# Mutating a helical minibinder against a PD-(D/E)XK nuclease domain

The target is a PD-(D/E)XK nuclease domain-containing protein from Eubacteriales, possibly one domain of a longer chain. The site is a mostly helical surface, bordered by loops and a strand, that mixes hydrophobic and charged side chains.

Target: MDKFDEMLQKEASLGYVYRLAKESERMLKATLEIDTSIMEEILEYAHNTETPILSYNNEVELSSIVNLVYLCVRDSYRVEREDKAGLGFVDFIFYPENPADTGIILELKVDHTADEAVQQIIDKKYSLRFSGKAGEKAKYTGEILAVGIGYNKKTKKHQCRVITLRKGTLY

Starting 71-residue binder: VKDDEEEEERFEEKIERIAFEALARRLVVILRLVVRLDSEADGNGEFREIVDVMFDMVYKAIKRFIKFFEQ

The predicted pose of the binder on its target:
């Protein structure tokens, strides 16, 4: 324990790899708990760390950072991107491996608000991806969260909004 | 004799630490390459799928690296 902590402090790449994994765990937890302040903090850190690689000039580069801060979702989710959903294409859907767990829908905007992103999830009915076709049993029974992430190029600030779209089929 | 053994053990620990840092540096390089490729995958669904697999592989490598080191 003490030896591992010392190596993390001394070795820059090892410390970065460890922090990245731990921060993605924090990001998923914050999302599920609707703690947008922590989500924004994590996105700010990732932005500042990865600026040499990505310029953040467009939504595609923002989506790559979002993919990075959510690395650990791969432990319990299947990640689908630009999936046809409802009346359009959604940026991210996290399908839980356990169908009773929370499903997550993410929409990203550059120079628009997180509220606008969440409203698009609602207006385009992206949550239908968690429903069965008419007459079929729904596979996914858990809660559904809508996540909007906005980035402002002038202020360099991320804004997050999370709302519950559907309460789970309960017990 | 004992001093030589202790000095060799300290040298071996130094080599191990250098090796772990070198491996971590390679993981960081690979991860950042994958992030860049991801940013270039727009509009190409097959390429996007390959990049998504690469993200999964890099994450699994990071987990294994951390798990090995914490043991």
């Amino acid at each position: 324990m003490d030896k591992f902590d010392e190596m993390l402090q001394k070795e820059a790449s090892l410390g970065y790899v460890y922090r990245l994994a731990k921060e993605s765990e924090r990001m998923l937890k914050a999302t599920l708990e609707i703690d947008t302040s922590i989500m924004e903090e994590i996105l700010e850190y990732a932005h500042n760390t990865e600026t040499p690689i990505l310029s953040y000039n467009n939504e595609v580069e923002l989506s790559s950072i979002v993919n990075l801060v959510y690395l650990c979702v791969r432990d319990s989710y299947r990640v689908e991107r630009e999936d046809k959903a409802g009346l359009g294409f959604v940026d991210f859907i996290f399908y839980p491996e356990n169908p009773a767990d929370t499903g997550i829908i993410l929409e990203l905007k550059v120079d628009h608000t997180a509220d606008e992103a969440v409203q698009q999830i609602i207006d385009k009915k992206y949550s239908l991806r968690f429903s069965g076709k008419a007459g079929e049993k729904a596979k996914y029974t858990g809660e559904i969260l809508a996540v909007g992430i906005g980035y402002n190029k002038k202020t360099k600030k991320h804004q997050c909004r999370v709302i519950t779209l559907r309460k789970g089929t309960l017990y | 004799v004992k001093d030589d053994e202790e000095e060799e053990e300290r040298f071996e620990e130094k080599i191990e630490r250098i090796a772990f840092e070198a491996l971590a540096r390679r993981l960081v390089v690979i991860l950042r390459l994958v992030v860049r490729l991801d940013s270039e995958a727009d509009g190409n669904g097959e390429f996007r799928e390959i990049v998504d697999v690469m993200f999964d592989m890099v994450y699994k490598a990071i987990k294994r690296f951390i798990k090995f080191f914490e043991q």

All structures and outcomes here are computed, not measured. Mutations are in the binder, which meets the site with two helices. Each variant is built on and compared with the reference, the best design so far.

## A24S/G43M/F55R/D56A

This variant underperforms badly in silico, and no reliable bound structure emerges. In the reference, binder A24 rests on target S13 and L14, and F55 on target N67 and L71. Replacing that ring with a positive charge near target R74 may be costly, though all four mutations are suspects.

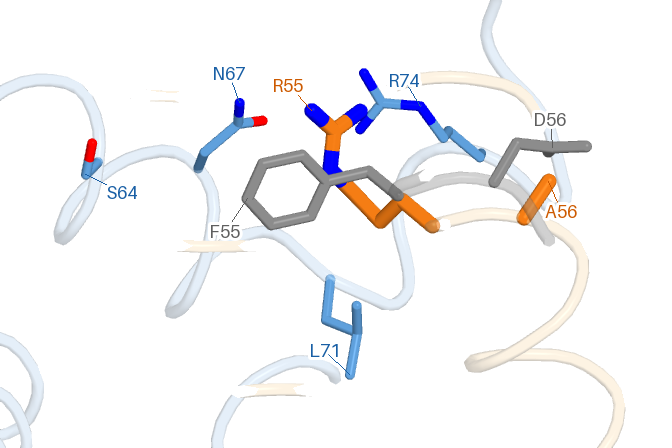
F55R/D56A near target N67, L71 and R74, with old side chains gray, new ones orange and target residues blue. The close-ups each come from a single predicted structure, whose polar contacts are dashed; only those that persist from model to model count as bonds in the text.

## R17M/R32K/F55D/D56N

These mutations are predicted to weaken binding. Binder K32 keeps the salt bridge to target E50 and adds a hydrogen bond to Y16. D55 pairs with target R74 but abandons L71, and binder D52 loses its bridge to target R81. The new polar contacts may not repay those losses.

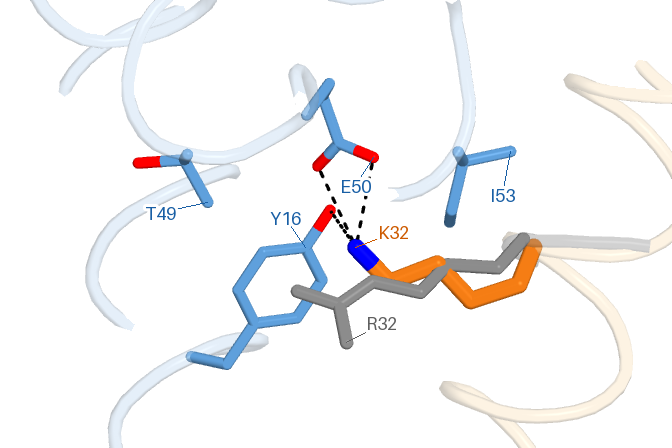
R32K with target Y16, E50 and I53.

## R17F/R32Q/V35G/K63R

The set is expected to hurt severely, leaving the binder without a dependable placement. Glutamine cannot reproduce the salt bridge from binder R32 to target E50. Glycine removes the side chain covering target L54 and L68 and tends to destabilize helices. Either could contribute.

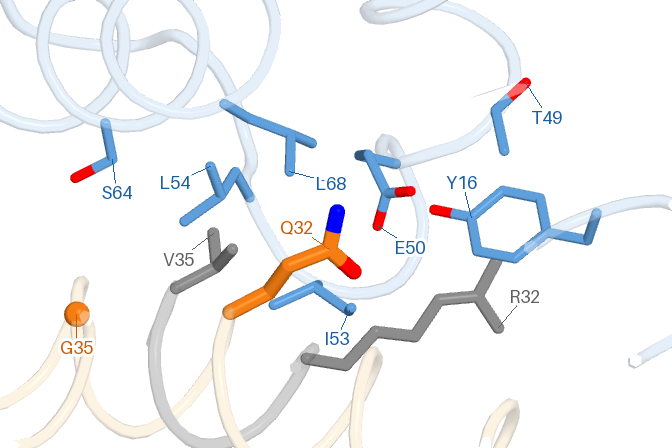
R32Q/V35G, laid onto the reference pose, near target E50, I53, L54 and L68.

## R17Q/R25L/D42G/V58L

The combination is predicted to be harmful. Of these positions, only binder D42 has a substantial contact, with target V60, and glycine gives it up. Binder E21 also loses its hydrogen bond to the target L14 backbone, and R48 its bridge to target E82, so the damage may be indirect.

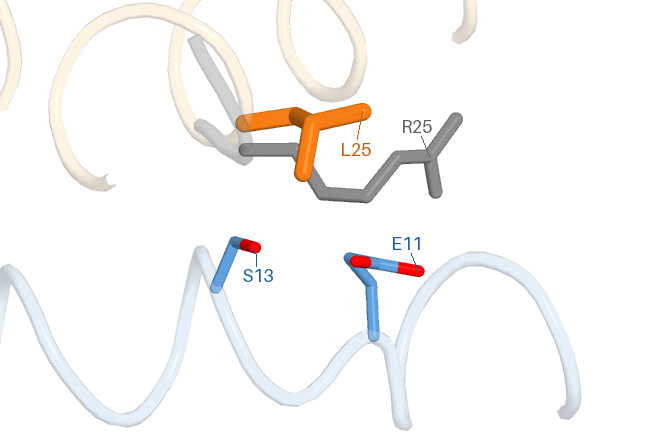
R25L near target E11 and S13.

## D3E/F55Y

This pair is predicted to be harmless, and the starting design remains the reference. Binder position 3 makes no lasting contact. Y55 stays against target N67 but no longer covers L71, while binder D38 gains a hydrogen bond to that same N67.

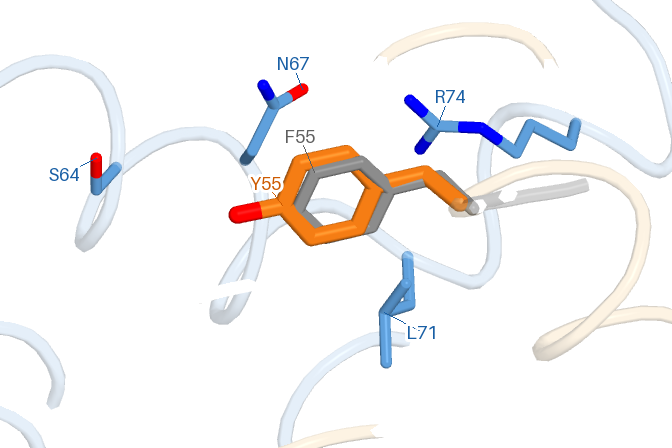
F55Y with target N67, L71 and R74.

## R17A/F55L/D56G/I66T

The variant underperforms in silico. Binder L55 still covers target N67 and L71, and T66 still meets Y18. However, binder D52 switches from target R81 to R74, and Y59 loses its hydrogen bond to target D75. Glycine may also loosen helix 2, but the cause is unresolved.

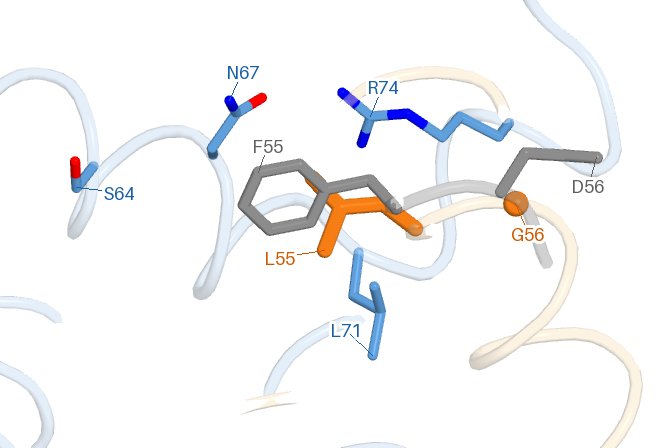
F55L/D56G with target N67, L71 and R74.

## E21D/K63L

A large loss of binding strength is predicted. Binder E21 hydrogen-bonds to the backbone of target S13 and L14, which the shorter aspartate fails to reach. Leucine at 63 forfeits the salt bridge to target D75. Both helices lose a polar anchor at once, so their shares cannot be separated.

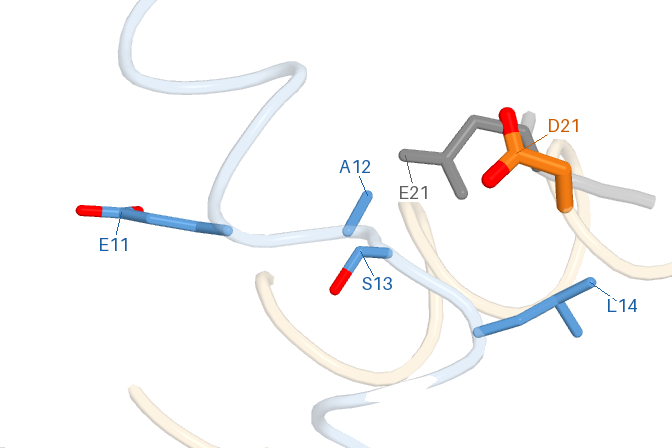
E21D near target E11, S13 and L14.

## E7I/L31T/G45K/D52N

This variant outperforms in silico and becomes the reference. Binder N52 trades a salt bridge with target R81 for hydrogen bonds to R74 and the V79 backbone. An amide can donate to a backbone carbonyl, which a charged aspartate cannot, and that may explain the gain.

Binder T31 only grazes target L20 and L68, where leucine sat firmly. I7 and K45 make no lasting contact, although replacing glycine could steady helix 2. All four mutations carry forward, none tested alone.

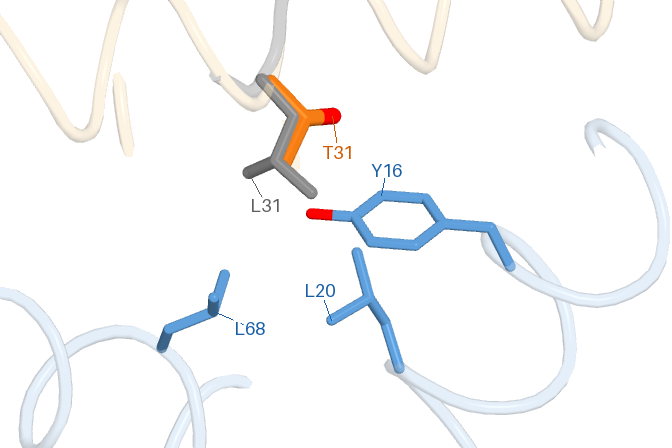
L31T near target Y16, L20 and L68.

## V28L/D56L

Predicted binding is essentially unchanged, and the reference stays. Binder L28 adds target V17 to its contacts with S13 and Y16. L56 exchanges a salt bridge with target R74 for packing against R74 and D75, suggesting that this bridge is replaceable.

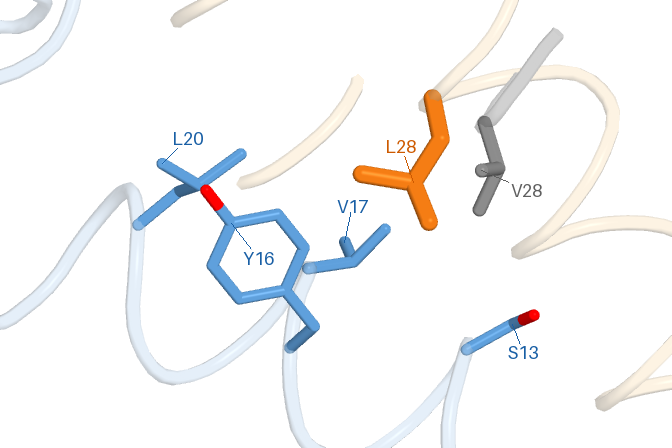
V28L with target S13, Y16 and V17.

## A24V/R36L/S39D/N52V

These changes are expected to hurt greatly. Binder V52 touches target R81 but loses the hydrogen bonds to R74 and V79. D39 puts a negative charge beside target E61, and V24 leaves S13 and L14. New packing of binder L36 on target I53 apparently cannot compensate.

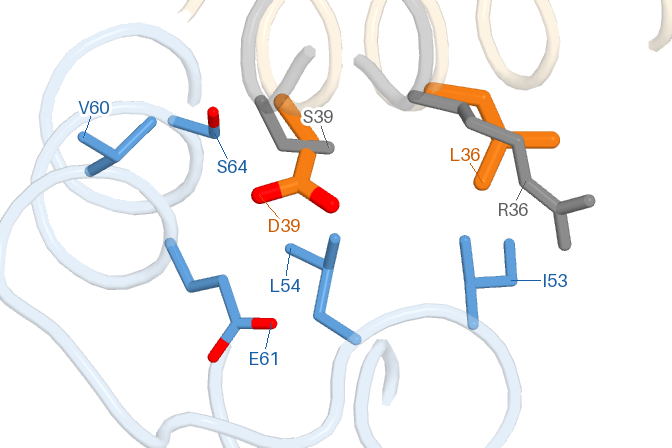
S39D/R36L with target I53, L54, E61 and S64.

## Y59D/I66V

The pair is neutral in silico and is not kept. Binder D59 retains target L71, loses the tyrosine's contacts with C72 and R74, and sits near the like-charged D75. V66 still meets target Y18. The contacts do not explain this tolerance.

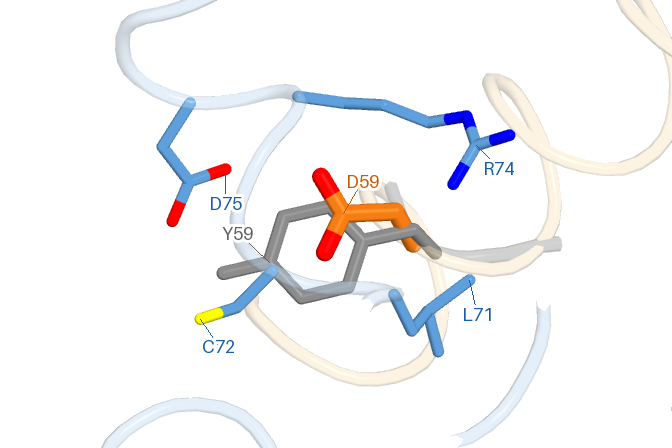
Y59D with target L71, C72, R74 and D75.

## N52Y/D56R

Weaker binding is predicted. Binder Y52 lies against target V79 without the asparagine's hydrogen bonds, and R56 replaces the partner of target R74 with a like charge. Since losing that bridge was tolerated in V28L/D56L, the missing hydrogen bonds or added repulsion seem likelier causes.

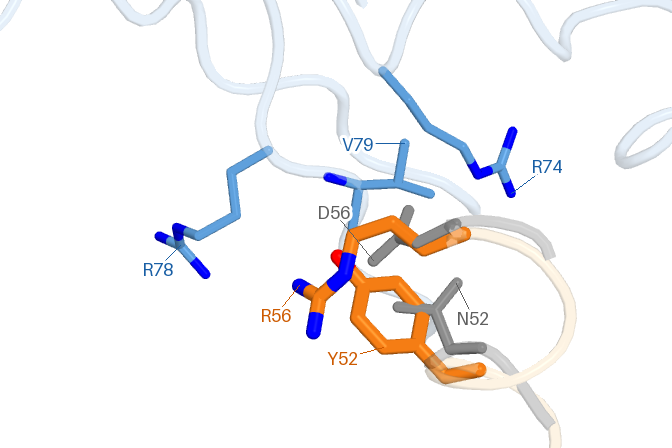
N52Y/D56R near target R74 and V79.

## A24V/R25Y/S39V/F65Y

The predicted effect is negligible, so nothing carries forward. Binder V24 now meets target S13 and V17, Y25 reaches Q9, V39 covers V60 and E61, and Y65 keeps L14. A24V is tolerated here, which points toward its companions as the problem in A24V/R36L/S39D/N52V.

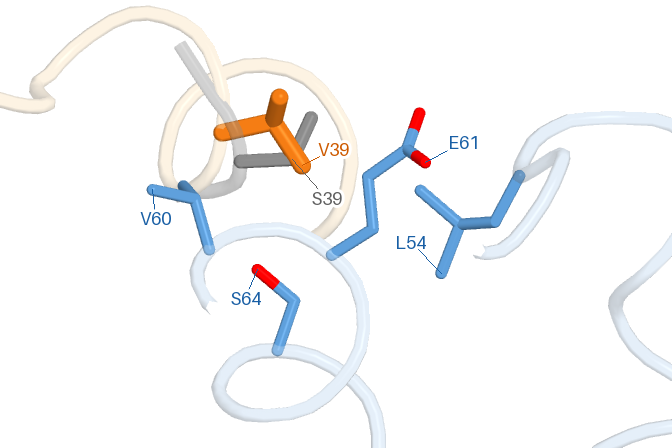
S39V with target V60, E61 and S64.

## F55Y/Y59W

The pair is predicted to strengthen binding and gives a new reference. Binder W59 keeps target L71, C72 and a hydrogen bond to D75, and its larger ring leaves R74 and reaches A21. Y55 preserves the phenylalanine's contacts. Further along helix 2, F69 and E70 engage target Y18, while binder D38 and S39 lose hydrogen bonds to target S64.

Tryptophan is the likelier contributor, since D3E/F55Y was neutral, though that comparison used an earlier reference.

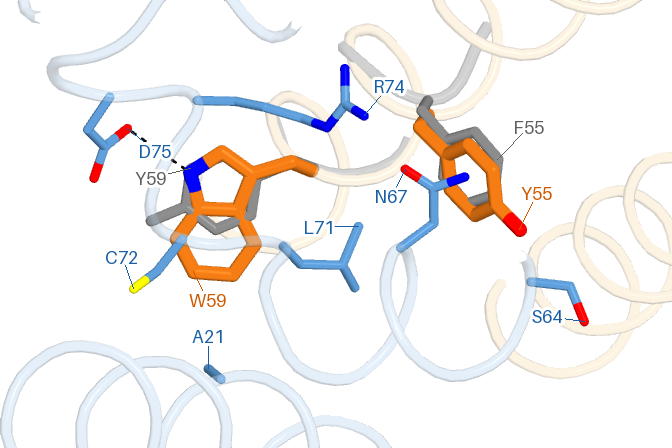
Y59W/F55Y with target A21, N67, L71, C72, R74 and D75.

## E21R/I66V

These mutations are predicted to be harmless and are not adopted. Binder R21 swaps hydrogen bonds to the target S13 and L14 backbone for a salt bridge with E11, while V66 keeps Y18. Position 21 thus seems to have alternative partners, provided its side chain can reach one.

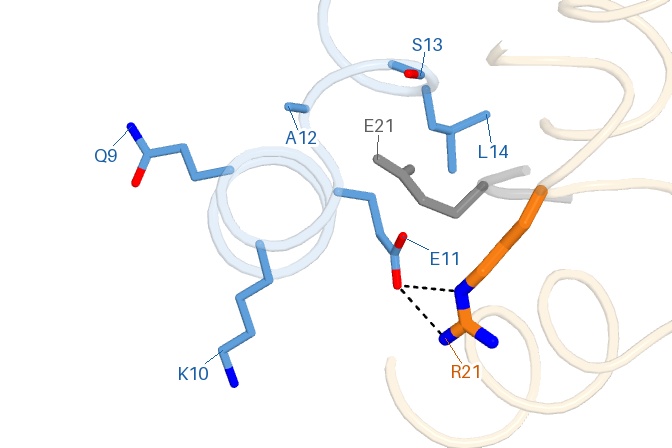
E21R with target E11, S13 and L14.

## D38N/S39L

In silico, the variant roughly matches the reference, which stays. Binder N38 replaces a salt bridge to target R81 and a hydrogen bond to N67 with hydrogen bonds to S63, S64 and R81. L39 spreads across target L54, V60 and E61, but binder Y55 loses target L71, so gains and losses may cancel.

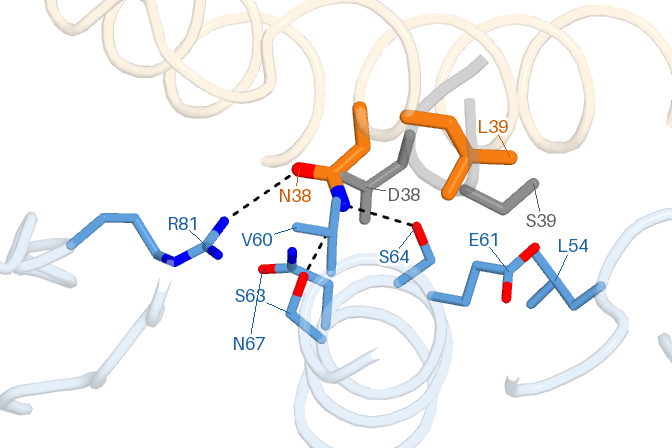
D38N/S39L with target L54, V60, E61, S63, S64 and R81.

## S39L/R48N

No real change in binding is expected, and the reference stands. Binder L39 again covers target L54, V60 and E61. N48 gives up a salt bridge to target D83 but also removes a like charge beside R81, plausibly an even trade.

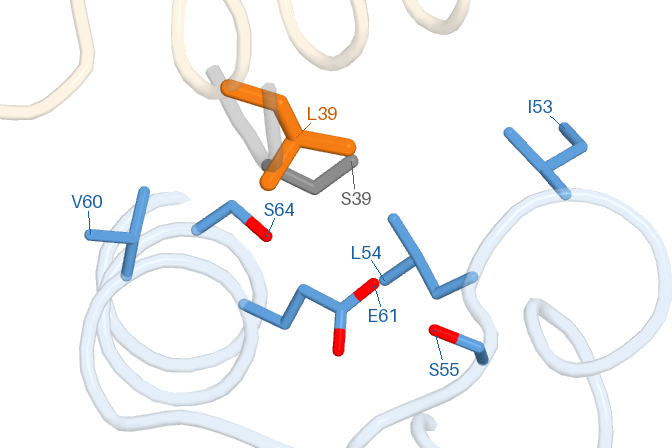
S39L with target L54, V60 and E61.

## The best design

The best design carries E7I/L31T/G45K/D52N/F55Y/Y59W. It far outperforms the starting binder in silico, with a confidently modelled interface.

Final binder: VKDDEEIEERFEEKIERIAFEALARRLVVITRLVVRLDSEADGNKEFREIVNVMYDMVWKAIKRFIKFFEQ

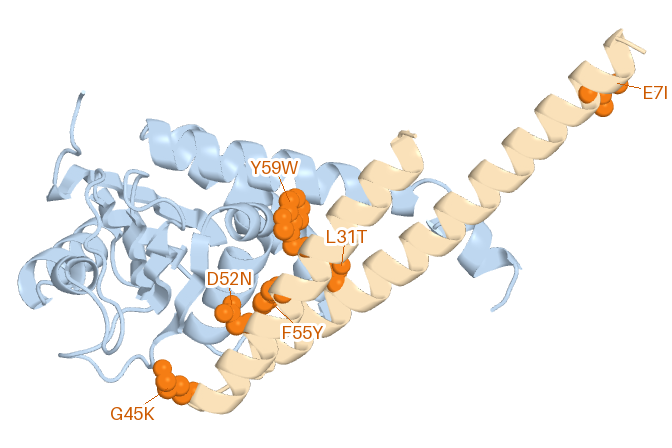
The final complex, with the target pale blue, the binder pale orange and side chains that differ from the start as orange spheres.

## What this target wants

On binder helix 2, the predictions favor asparagine at 52 to hydrogen-bond with target R74 and the V79 backbone, an aromatic ring at 55 over N67 and L71, and tryptophan at 59 between A21, L71, C72 and D75. Hydrophobic binder residues at 62, 65, 66 and 69 cover target L14, V17 and Y18, and binder K63 pairs with target D75.

On helix 1, they favor a long polar side chain at 21 near target E11 to L14, hydrophobic residues at 24, 28 and 35, a positive charge at 32 facing target E50, and a hydrogen-bonding group at 38 near target R81. Position 39 accepts serine, valine or leucine.

The predictions disfavor variants with charge at binder position 55, valine or tyrosine at 52, aspartate at 39, glycine at 35 or 56, or E21D together with K63L. Each was tried alongside other mutations, so these are cautions rather than isolated effects.